Mutating a nanobody against a DUF3783 domain-containing protein

The starting design is a 123-residue nanobody that meets its target, a DUF3783 domain-containing protein from Oscillospiraceae, mainly through its third binding loop, CDR3. All structures and outcomes here are computed predictions about the interface, not measurements.

Target sequence: MFMSRKLLLFGFEELPTILAAAAAAGPFGAEVVPVARQDYNKPLAVLAGLDDDPGTVLPFNGGPLGGRMVVLCGLEDQVDRLLPALSQAGIGRDCLKAVLTPHNRTWTAVKLYQELLREHQAMNGR

Starting nanobody: QVQLVESGGGLAQAGGSLRLSCAASGRSISNYAMAWFRQPPGKEREFVAAGSPSGGSTYYADSVKGRFTISRDNAKNTVYLQMNSLKPEDTAVYYCAALLFHPGRSEEDYQYWGQGTQVTVSS

A model of the two together, with the target as the first chain:
């Protein structure tokens, strides 16, 4: 299966910020996928459209992540150009970033965010 | 494209030390988690150590905790593995690997790989 290029957006609650992300990703042929909070307990691969949604996962009813996160799918070879474009669109170092991998594709957004947040705080705290 | 080249392998005695280097080229490693894996003779490749892009978070296989230290110098685009208190069981080909943003323990997650450097520890 050929993987399409996607940028999954978590914690993007305002339309202008979503539109800015889409404008930055468009030249790379990437679809922006804003993820609703109710879906934060779904596997990343389901959110990326790589696996079918079995419909057995109850809607997430927890609080917000606490910040923004983006997950890059199929864009790994484009980061030298993509990261500056995202930064100019307001998606800089304050936004946590990851790539979709074989290991994390079954993780939820909440689990991934917590792992990335721990790394980010270590960088800033010391 | 990121090219990784390991060096610093060789022969050591049990209880000794070696320092491995992994020089990266083609792209800065500042956005990459960097890891070391090893393949002992006749065995599958296994995780050794990984570090976050900043170097602020490090992870080790239980077999090397307290003896090995991963570090990085982003200005030199280089990652290191300091190996102390070496044991014959540490004999392996050591590989450097890179993964964007955050580290993982599974080799199939890693995007770029070096060719490896042989480490041999005699009793």
């Amino acid at each position: 299966m050929f993987m399409s290029r996607k940028l999954l957006l978590f914690g993007f609650e305002e339309l202008p910020t979503i539109l800015a992300a889409a404008a930055a990703a468009g030249p790379f042929g990437a679809e922006v996928v804003p993820v609703a909070r109710q879906d934060y307990n779904k596997p990343l691969a389901v959110l990326a459209g790589l696996d079918d949604d079995p419909g057995t996962v109850l809607p997430f009813n927890g609080g917000p992540l606490g910040g923004r996160m983006v997950v890059l799918c199929g864009l790994e070879d484009q980061v030298d150009r993509l990261l500056p474009a995202l930064s100019q669109a307001g998606i800089g170092r304050d936004c946590l970033k990851a790539v979709l991998t074989p290991h994390n594709r079954t993780w939820t957004a909440v689990k991934l965010y917590q792992e990335l947040l721990r790394e980010h705080q270590a960088m800033n705290g010391r | 494209q990121v090219q990784l080249v390991e060096s610093g392998g060789g022969l050591a005695q049990a209880g000794g030390s070696l320092r491995l280097s992994c020089a990266a080229s083609g792209r800065s490693i500042s956005n990459y988690a960097m890891a070391w894996f090893r393949q002992p003779p006749g065995k599958e490749r296994e995780f050794v150590a990984a570090g976050s892009p900043s170097g602020g978070s490090t992870y080790y296989a239980d077999s090397v905790k307290g003896r090995f230290t991963i570090s990085r110098d982003n200005a030199k685009n280089t990652v290191y593995l300091q190996m102390n208190s070496l044991k014959p069981e540490d004999t392996a080909v050591y590989y450097c690997a890179a993964l964007l943003f955050h580290p993982g323990r599974s080799e199939e997650d890693y995007q770029y790989w070096g060719q490896g450097t042989q480490v041999t520890v005699s009793s």

Residues are numbered sequentially along each chain, not by an antibody scheme. In CDR3, Leu100 and Phe101 lie on a largely hydrophobic target surface that includes Val79, Leu83 and Val99. The binder's His102, Ser106 and Asp109 hydrogen bond to a target loop running from Thr101 to Asn104, and its Gln111 rests against target Glu76. From CDR1, Arg27 forms a salt bridge with target Asp80, and from CDR2, Ser54 touches target Met123. Each round mutates the running best, initially this design.

Round 1 changes tyrosine 59 to phenylalanine and phenylalanine 101 to histidine. Tyr59, in CDR2, has no lasting target contact, while Phe101 nestles among the target's Leu72, Leu83, Lys97, Ala98 and Val99. After these mutations, predicted affinity is far lower. The nanobody can no longer be placed reliably. A smaller, more polar ring probably suits that greasy patch poorly, although the two changes cannot be separated.

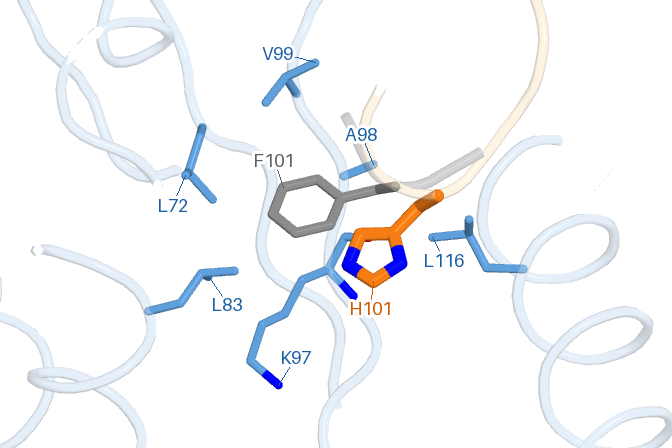
Phenylalanine 101 to histidine, with the old side chain gray, the new one orange, and target residues including Leu72, Leu83 and Val99 blue. Dashes in these pictures mark polar contacts in a single prediction; the text goes by what most predictions agree on, which may be fewer bonds.

Round 2 brings us to tyrosine 32 to aspartate, in CDR1, where the ring only grazes target Val79. It hurts predicted binding. Asp32 finds no stable partner, and the binder loses both Arg27's salt bridge and Asp109's packing on target Thr101. The tyrosine may help position the loops despite its marginal contact.

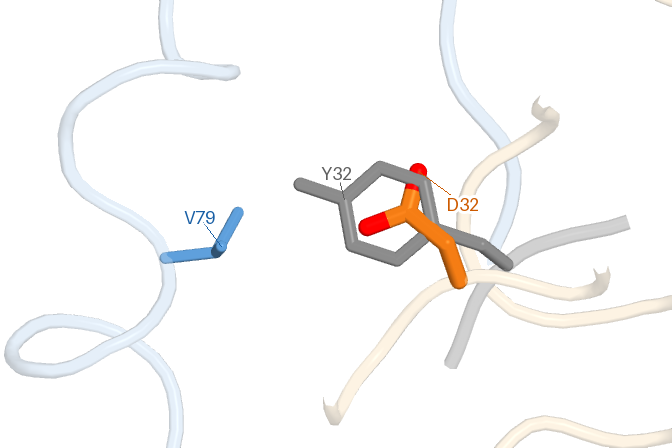
Tyrosine 32 to aspartate, shown with target Val79.

Round 3 changes leucine 100 to phenylalanine and tyrosine 112 to asparagine, both in CDR3. Leu100 touches the target's Glu76, Val79 and Val99, while Tyr112 makes no regular contact. Under these mutations, the modelled interface becomes weaker. Phe100 keeps only Val79, which binder Phe101 now also touches, and Asn112 stays unengaged. A flat ring may fit less well than branched leucine, though losing Tyr112 could also matter.

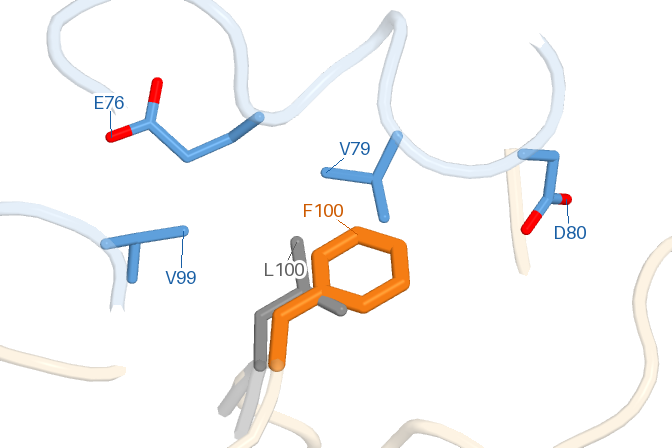
Leucine 100 to phenylalanine, with target Glu76, Val79, Asp80 and Val99.

Round 4 changes serine 54 to proline and leucine 99 to aspartate. Ser54 rests on target Met123, and Leu99, in CDR3, brushes target Val99 and Thr101. Predicted affinity for this pair is severely compromised. The nanobody shifts, leaving Pro54 just reaching target Arg93 and Asp99 without a partner. Binder Tyr59 and His102 gain contacts, but Arg27's salt bridge and Asp109's hydrogen bond to Thr101 disappear. Either proline's rigidity or the new charge could distort the loops.

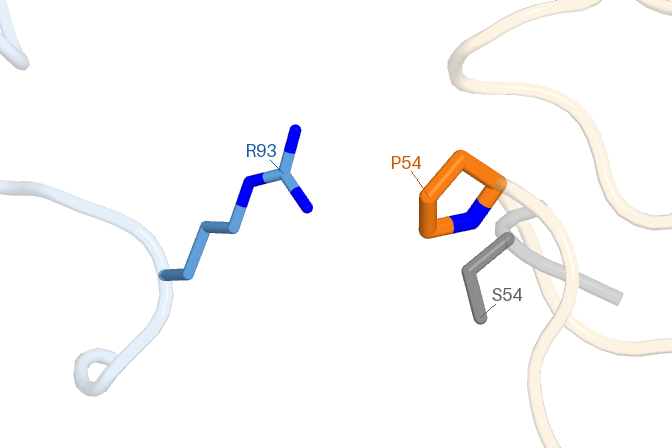
Serine 54 to proline, with target Arg93 and the old binder overlaid on the new pose.

Round 5 changes arginine 27 to leucine, replacing the side chain paired with target Asp80. The predicted direction for binding is downward. Leu27 makes no lasting contact, and the nanobody moves on the target. Since this mutation comes alone, it suggests that the charge pair helps hold the binder in place.

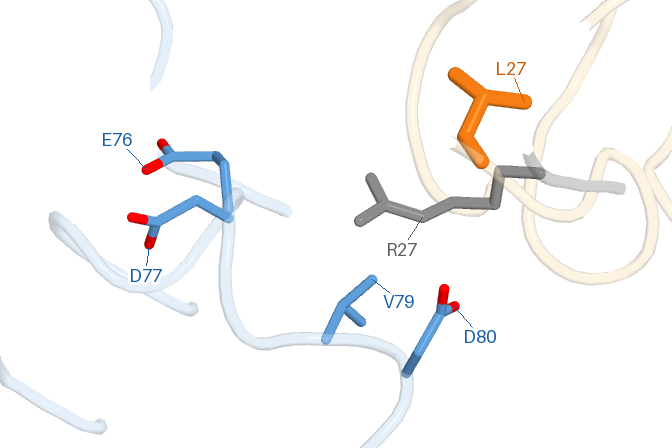
Arginine 27 to leucine, with target Glu76, Asp77, Val79 and Asp80.

Round 6 combines arginine 27 to methionine with aspartate 109 to asparagine. Arg27 pairs with target Asp80, while Asp109 hydrogen bonds to target Thr101 and the backbone of His103. After both changes, computed affinity is lower. Met27 is disengaged, and Asn109 only skims target His103 and Trp107. In a shifted pose, binder Asn31 and Tyr59 gain hydrogen bonds, but Phe101, His102 and Gln111 lose packing. Both original residues plausibly help set the orientation.

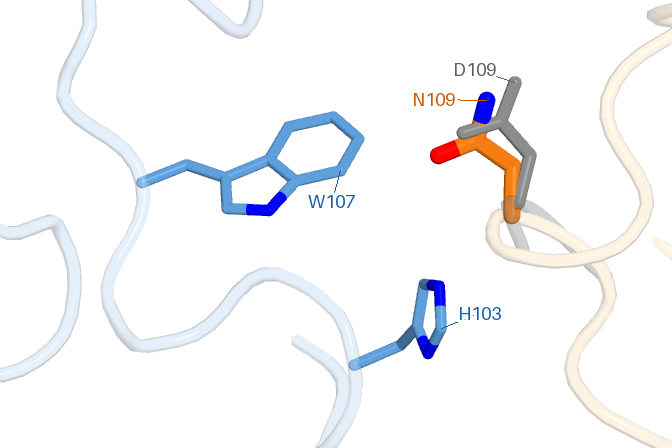
Aspartate 109 to asparagine, with target His103 and Trp107 and the old binder overlaid on the new pose.

For round 7, consider histidine 102 to valine. The histidine hydrogen bonds to target Asn104 and leans on Leu116. The mutation is predicted to hurt binding. Val102 touches target Leu116 and Glu119, and binder Ser57 gains a hydrogen bond to the backbone of target Met123. The short valine apparently adds too little packing to repay the bond lost with Asn104.

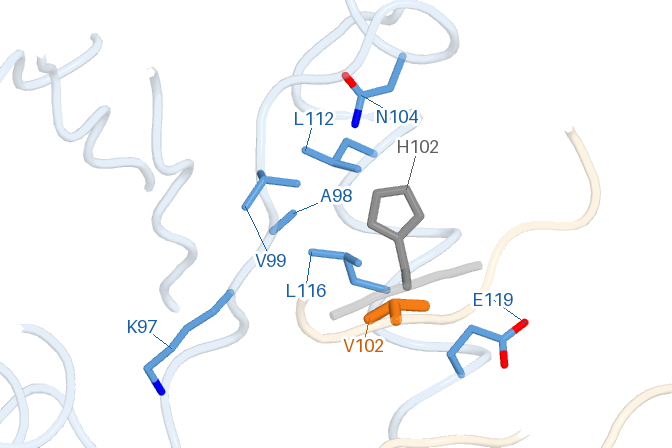
Histidine 102 to valine, with target residues including Asn104, Leu116 and Glu119.

Round 8 changes arginine 27 to aspartate, reversing the charge that faces target Asp80. Under this mutation, the interface is expected to weaken. Asp27 sits close to Asp80, where the two negative charges probably repel. Like leucine and methionine, aspartate cannot supply the positive charge that this acidic spot seems to prefer.

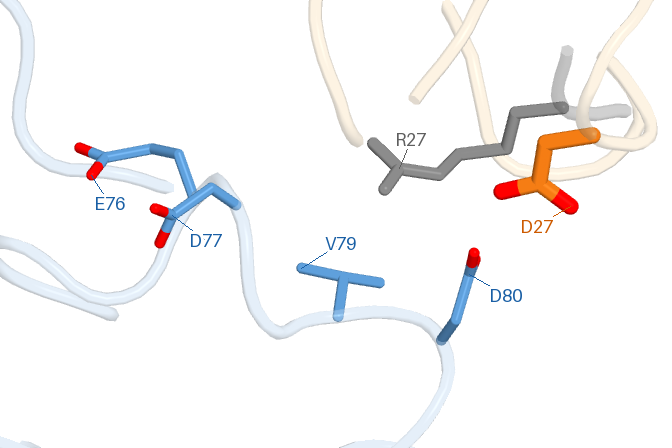
Arginine 27 to aspartate, with target Glu76, Asp77, Val79 and Asp80.

Round 9 changes tyrosine 59 to tryptophan and leucine 100 to arginine. Tyr59 has no regular partner, while Leu100 lies against target Glu76, Val79 and Val99. Modelled affinity is heavily compromised. Trp59 remains unengaged, and Arg100 touches target Val79 and Leu83 and forms a salt bridge with Asp80. However, the nanobody shifts, losing Asp109's hydrogen bond to target Thr101 and Gln111's contact with Glu76. A new salt bridge may not be worth the rearrangement that accompanies it.

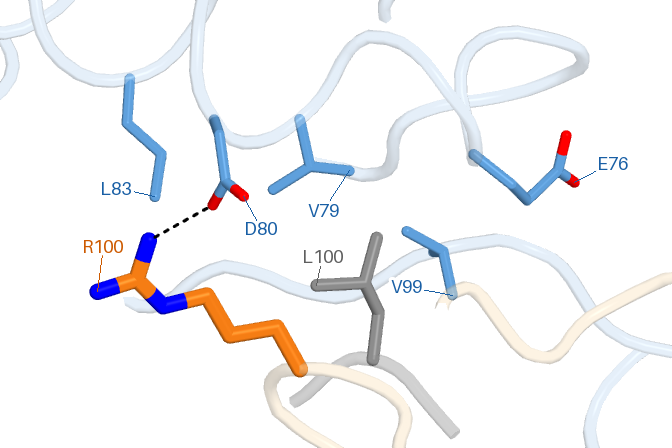
Leucine 100 to arginine, with target residues including Val79, Asp80 and Leu83.

Round 10 changes serine 54 to asparagine and histidine 102 to leucine. Ser54 touches target Met123, and His102 engages target Asn104 and Leu116. For this pair, predicted binding moves upward, and both mutations enter the running best. Asn54 keeps the Met123 contact, while Leu102 spreads across target Trp107, Glu115, Leu116 and Glu119. Binder Ser57 and Tyr59 gain hydrogen bonds to Glu119, and Arg27 reaches target Val79. Leucine extends farther than valine and may fill this space better, though Asn54 could share the credit.

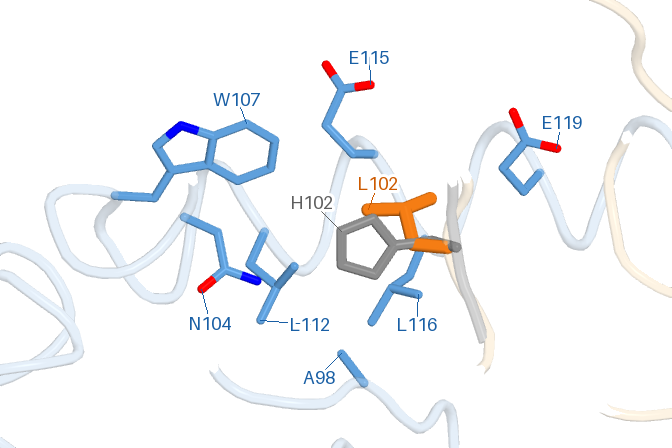
Histidine 102 to leucine, with target residues including Trp107, Glu115, Leu116 and Glu119.

Round 11 changes phenylalanine 101 to tyrosine and leucine 102 to methionine. Phe101 currently touches target Leu83, Lys97, Ala98 and Val99, and Leu102 has the contacts just described. After these mutations, predicted affinity is much lower. Tyr101 loses Leu83, Met102 loses target Glu119, and binder Tyr59, Leu100 and Ser106 also shed packing. As with histidine, added polarity at position 101 may be unwelcome, but methionine's part is unresolved.

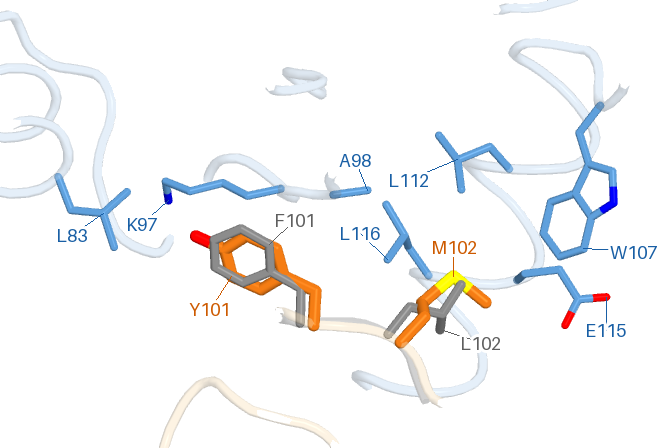
Phenylalanine 101 to tyrosine and leucine 102 to methionine, with target residues including Leu83, Ala98, Trp107 and Leu116.

Round 12 turns to proline 103 to isoleucine, at a CDR3 position resting on target Glu119. It helps predicted binding and joins the running best. Ile103 keeps that packing and adds a backbone hydrogen bond to Glu119. Proline has no backbone NH to donate, so the gain may owe as much to removing proline as to adding isoleucine. Nearby, binder Ser57 switches its hydrogen bond to Glu119's backbone and Tyr59 gives up its bond, while Leu99 settles against target Thr101.

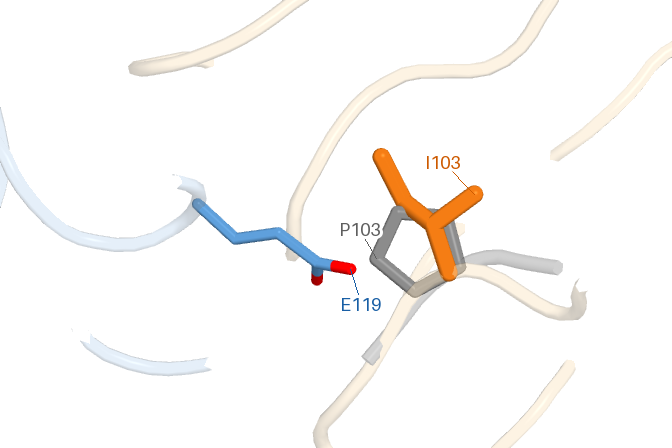
Proline 103 to isoleucine, shown with target Glu119.

Round 13 changes leucine 102 to histidine and arginine 105 to lysine. Leu102 now touches target Ala98 and Leu116. Arg105, in CDR3, lies against target His103 and Trp107 and forms salt bridges with Glu115 and Glu119. Under these mutations, the modelled interface is about as strong as before, and neither is kept. His102 retains leucine's contacts and hydrogen bonds to the backbone of target Val99, while Lys105 preserves all but the Glu119 bridge. Both seem workable, although opposing effects could be cancelling.

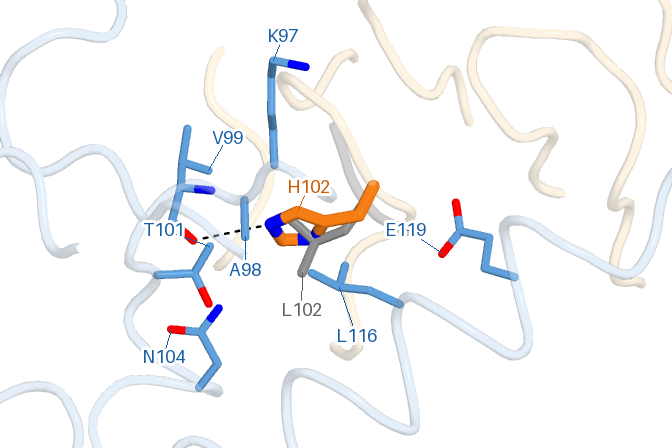
Leucine 102 to histidine, with target residues including Ala98, Val99 and Leu116.

Round 14 changes proline 53 to serine, at a CDR2 position with no consistent target contact. Predicted affinity is essentially unaltered, so the running best keeps proline. Ser53 also stays off the target. Binder Ser52 gains contact with target Glu119 while Leu102 loses target Leu116, small adjustments that may offset each other.

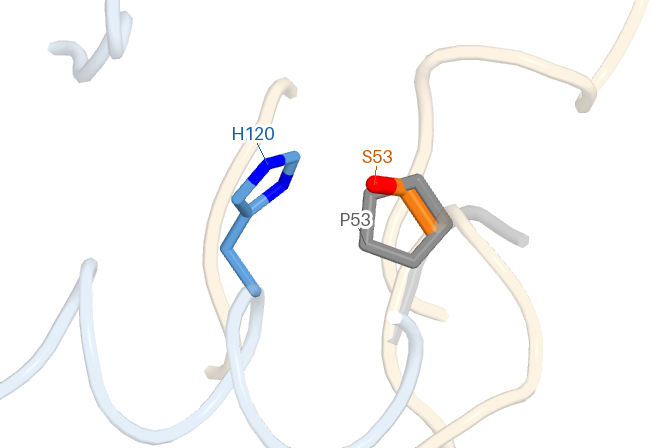
Proline 53 to serine, shown with target His120.

Round 15 changes arginine 105 to isoleucine, replacing the residue that spans target His103, Trp107, Glu115 and Glu119. The direction of computed binding is sharply downward. Ile105 holds none of those contacts. Binder Leu102 picks up Trp107 and both glutamates, but Leu99 and Phe101 lose some packing. Hydrophobic contact apparently cannot replace a long, positive side chain beside these acids.

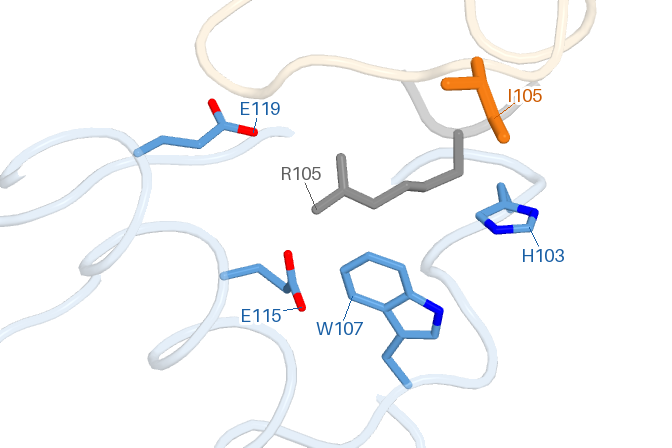
Arginine 105 to isoleucine, with target His103, Trp107, Glu115 and Glu119.

Round 16 changes arginine 105 to threonine, offering a small polar side chain to the same target rings and glutamates. After this mutation, expected affinity is far lower. Thr105 has no stable contact, and although binder Leu102 again reaches target Trp107 and Glu115, Leu99 loses target Thr101. Taken with isoleucine and lysine, this suggests that position 105 needs reach and positive charge, with polarity alone being insufficient.

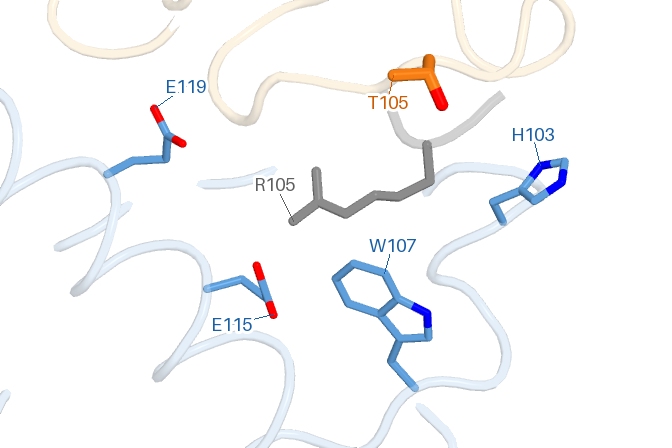
Arginine 105 to threonine, with target His103, Trp107, Glu115 and Glu119.

For round 17, take serine 57 to arginine. This CDR2 serine sits against target Glu119 and hydrogen bonds to its backbone. The mutation greatly hurts predicted binding. Arg57 lies against target Arg118 and Ala122, bringing two positive charges together. Repulsion and bulk are the likely causes, even with an acidic residue next door.

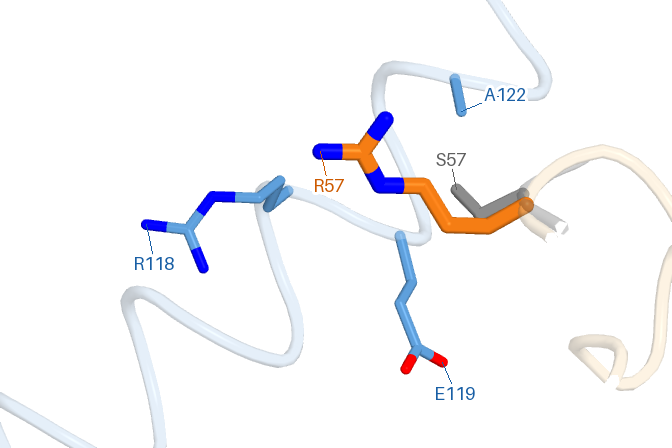
Serine 57 to arginine, with target Arg118, Glu119 and Ala122.

Round 18 changes glycine 56 to aspartate and tyrosine 59 to glycine, both in CDR2. Gly56 lightly brushes target Glu119 and Ala122, as Tyr59 does Arg118 and Glu119. Under these mutations, the modelled interface becomes much weaker. Asp56 reaches target Met123 and Arg126, and Gly59 has no partner. Binder Ser57 loses its hold on Glu119, and Arg105 slips off target His103. Removing one glycine and introducing another may reshape CDR2, though neither change is tested alone.

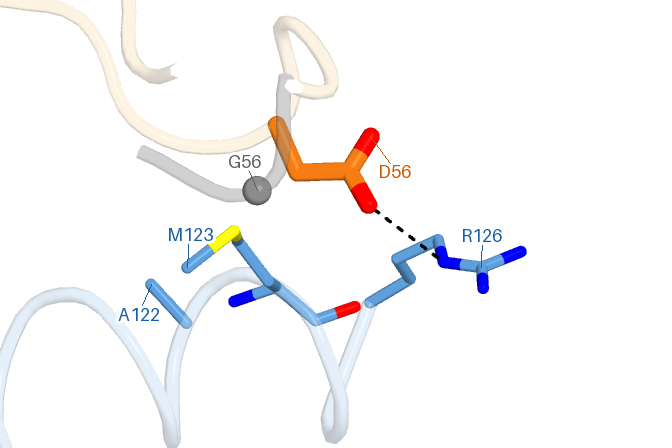
Glycine 56 to aspartate, with target Ala122, Met123 and Arg126.

The best design overall comes from round 12 and carries serine 54 to asparagine, histidine 102 to leucine and proline 103 to isoleucine. It is predicted to bind far better than the start, and its interface is modelled with confidence.

Final nanobody: QVQLVESGGGLAQAGGSLRLSCAASGRSISNYAMAWFRQPPGKEREFVAAGSPNGGSTYYADSVKGRFTISRDNAKNTVYLQMNSLKPEDTAVYYCAALLFLIGRSEEDYQYWGQGTQVTVSS

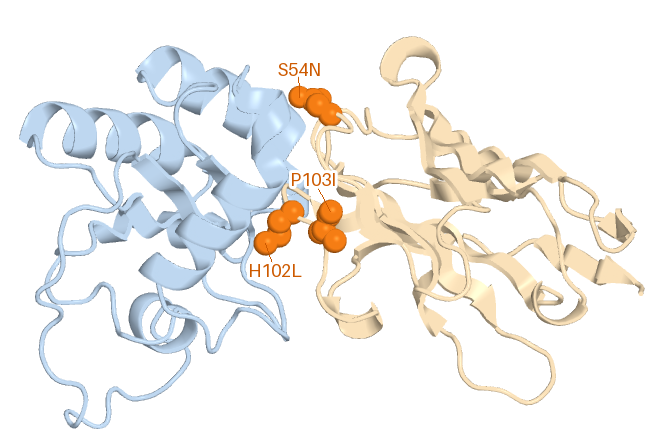
The final complex, with the target pale blue, the binder pale orange, and side chains that differ from the start as orange spheres.

Against this target, the predictions favor a hydrophobic CDR3 center flanked by matched charges. Binder Leu100 and Phe101 cover the patch around target Val79, Leu83 and Val99. Position 102 takes leucine or histidine but does less well with valine, and position 103 appears to benefit from a backbone free to hydrogen bond with target Glu119. On the flanks, the predictions favor arginine at 27 facing target Asp80, and a long positive side chain at 105 facing target Glu115 and Glu119. Binder Asp109 and a small polar Ser57 supply supporting hydrogen bonds.

The predictions argue against removing either positive charge, placing arginine beside target Arg118, or trading Tyr32 for an acid. Less certainly, because these mutations come in pairs, they also disfavor polar rings at 101, phenylalanine or arginine at 100, aspartate at 99, and adding or removing glycine in CDR2.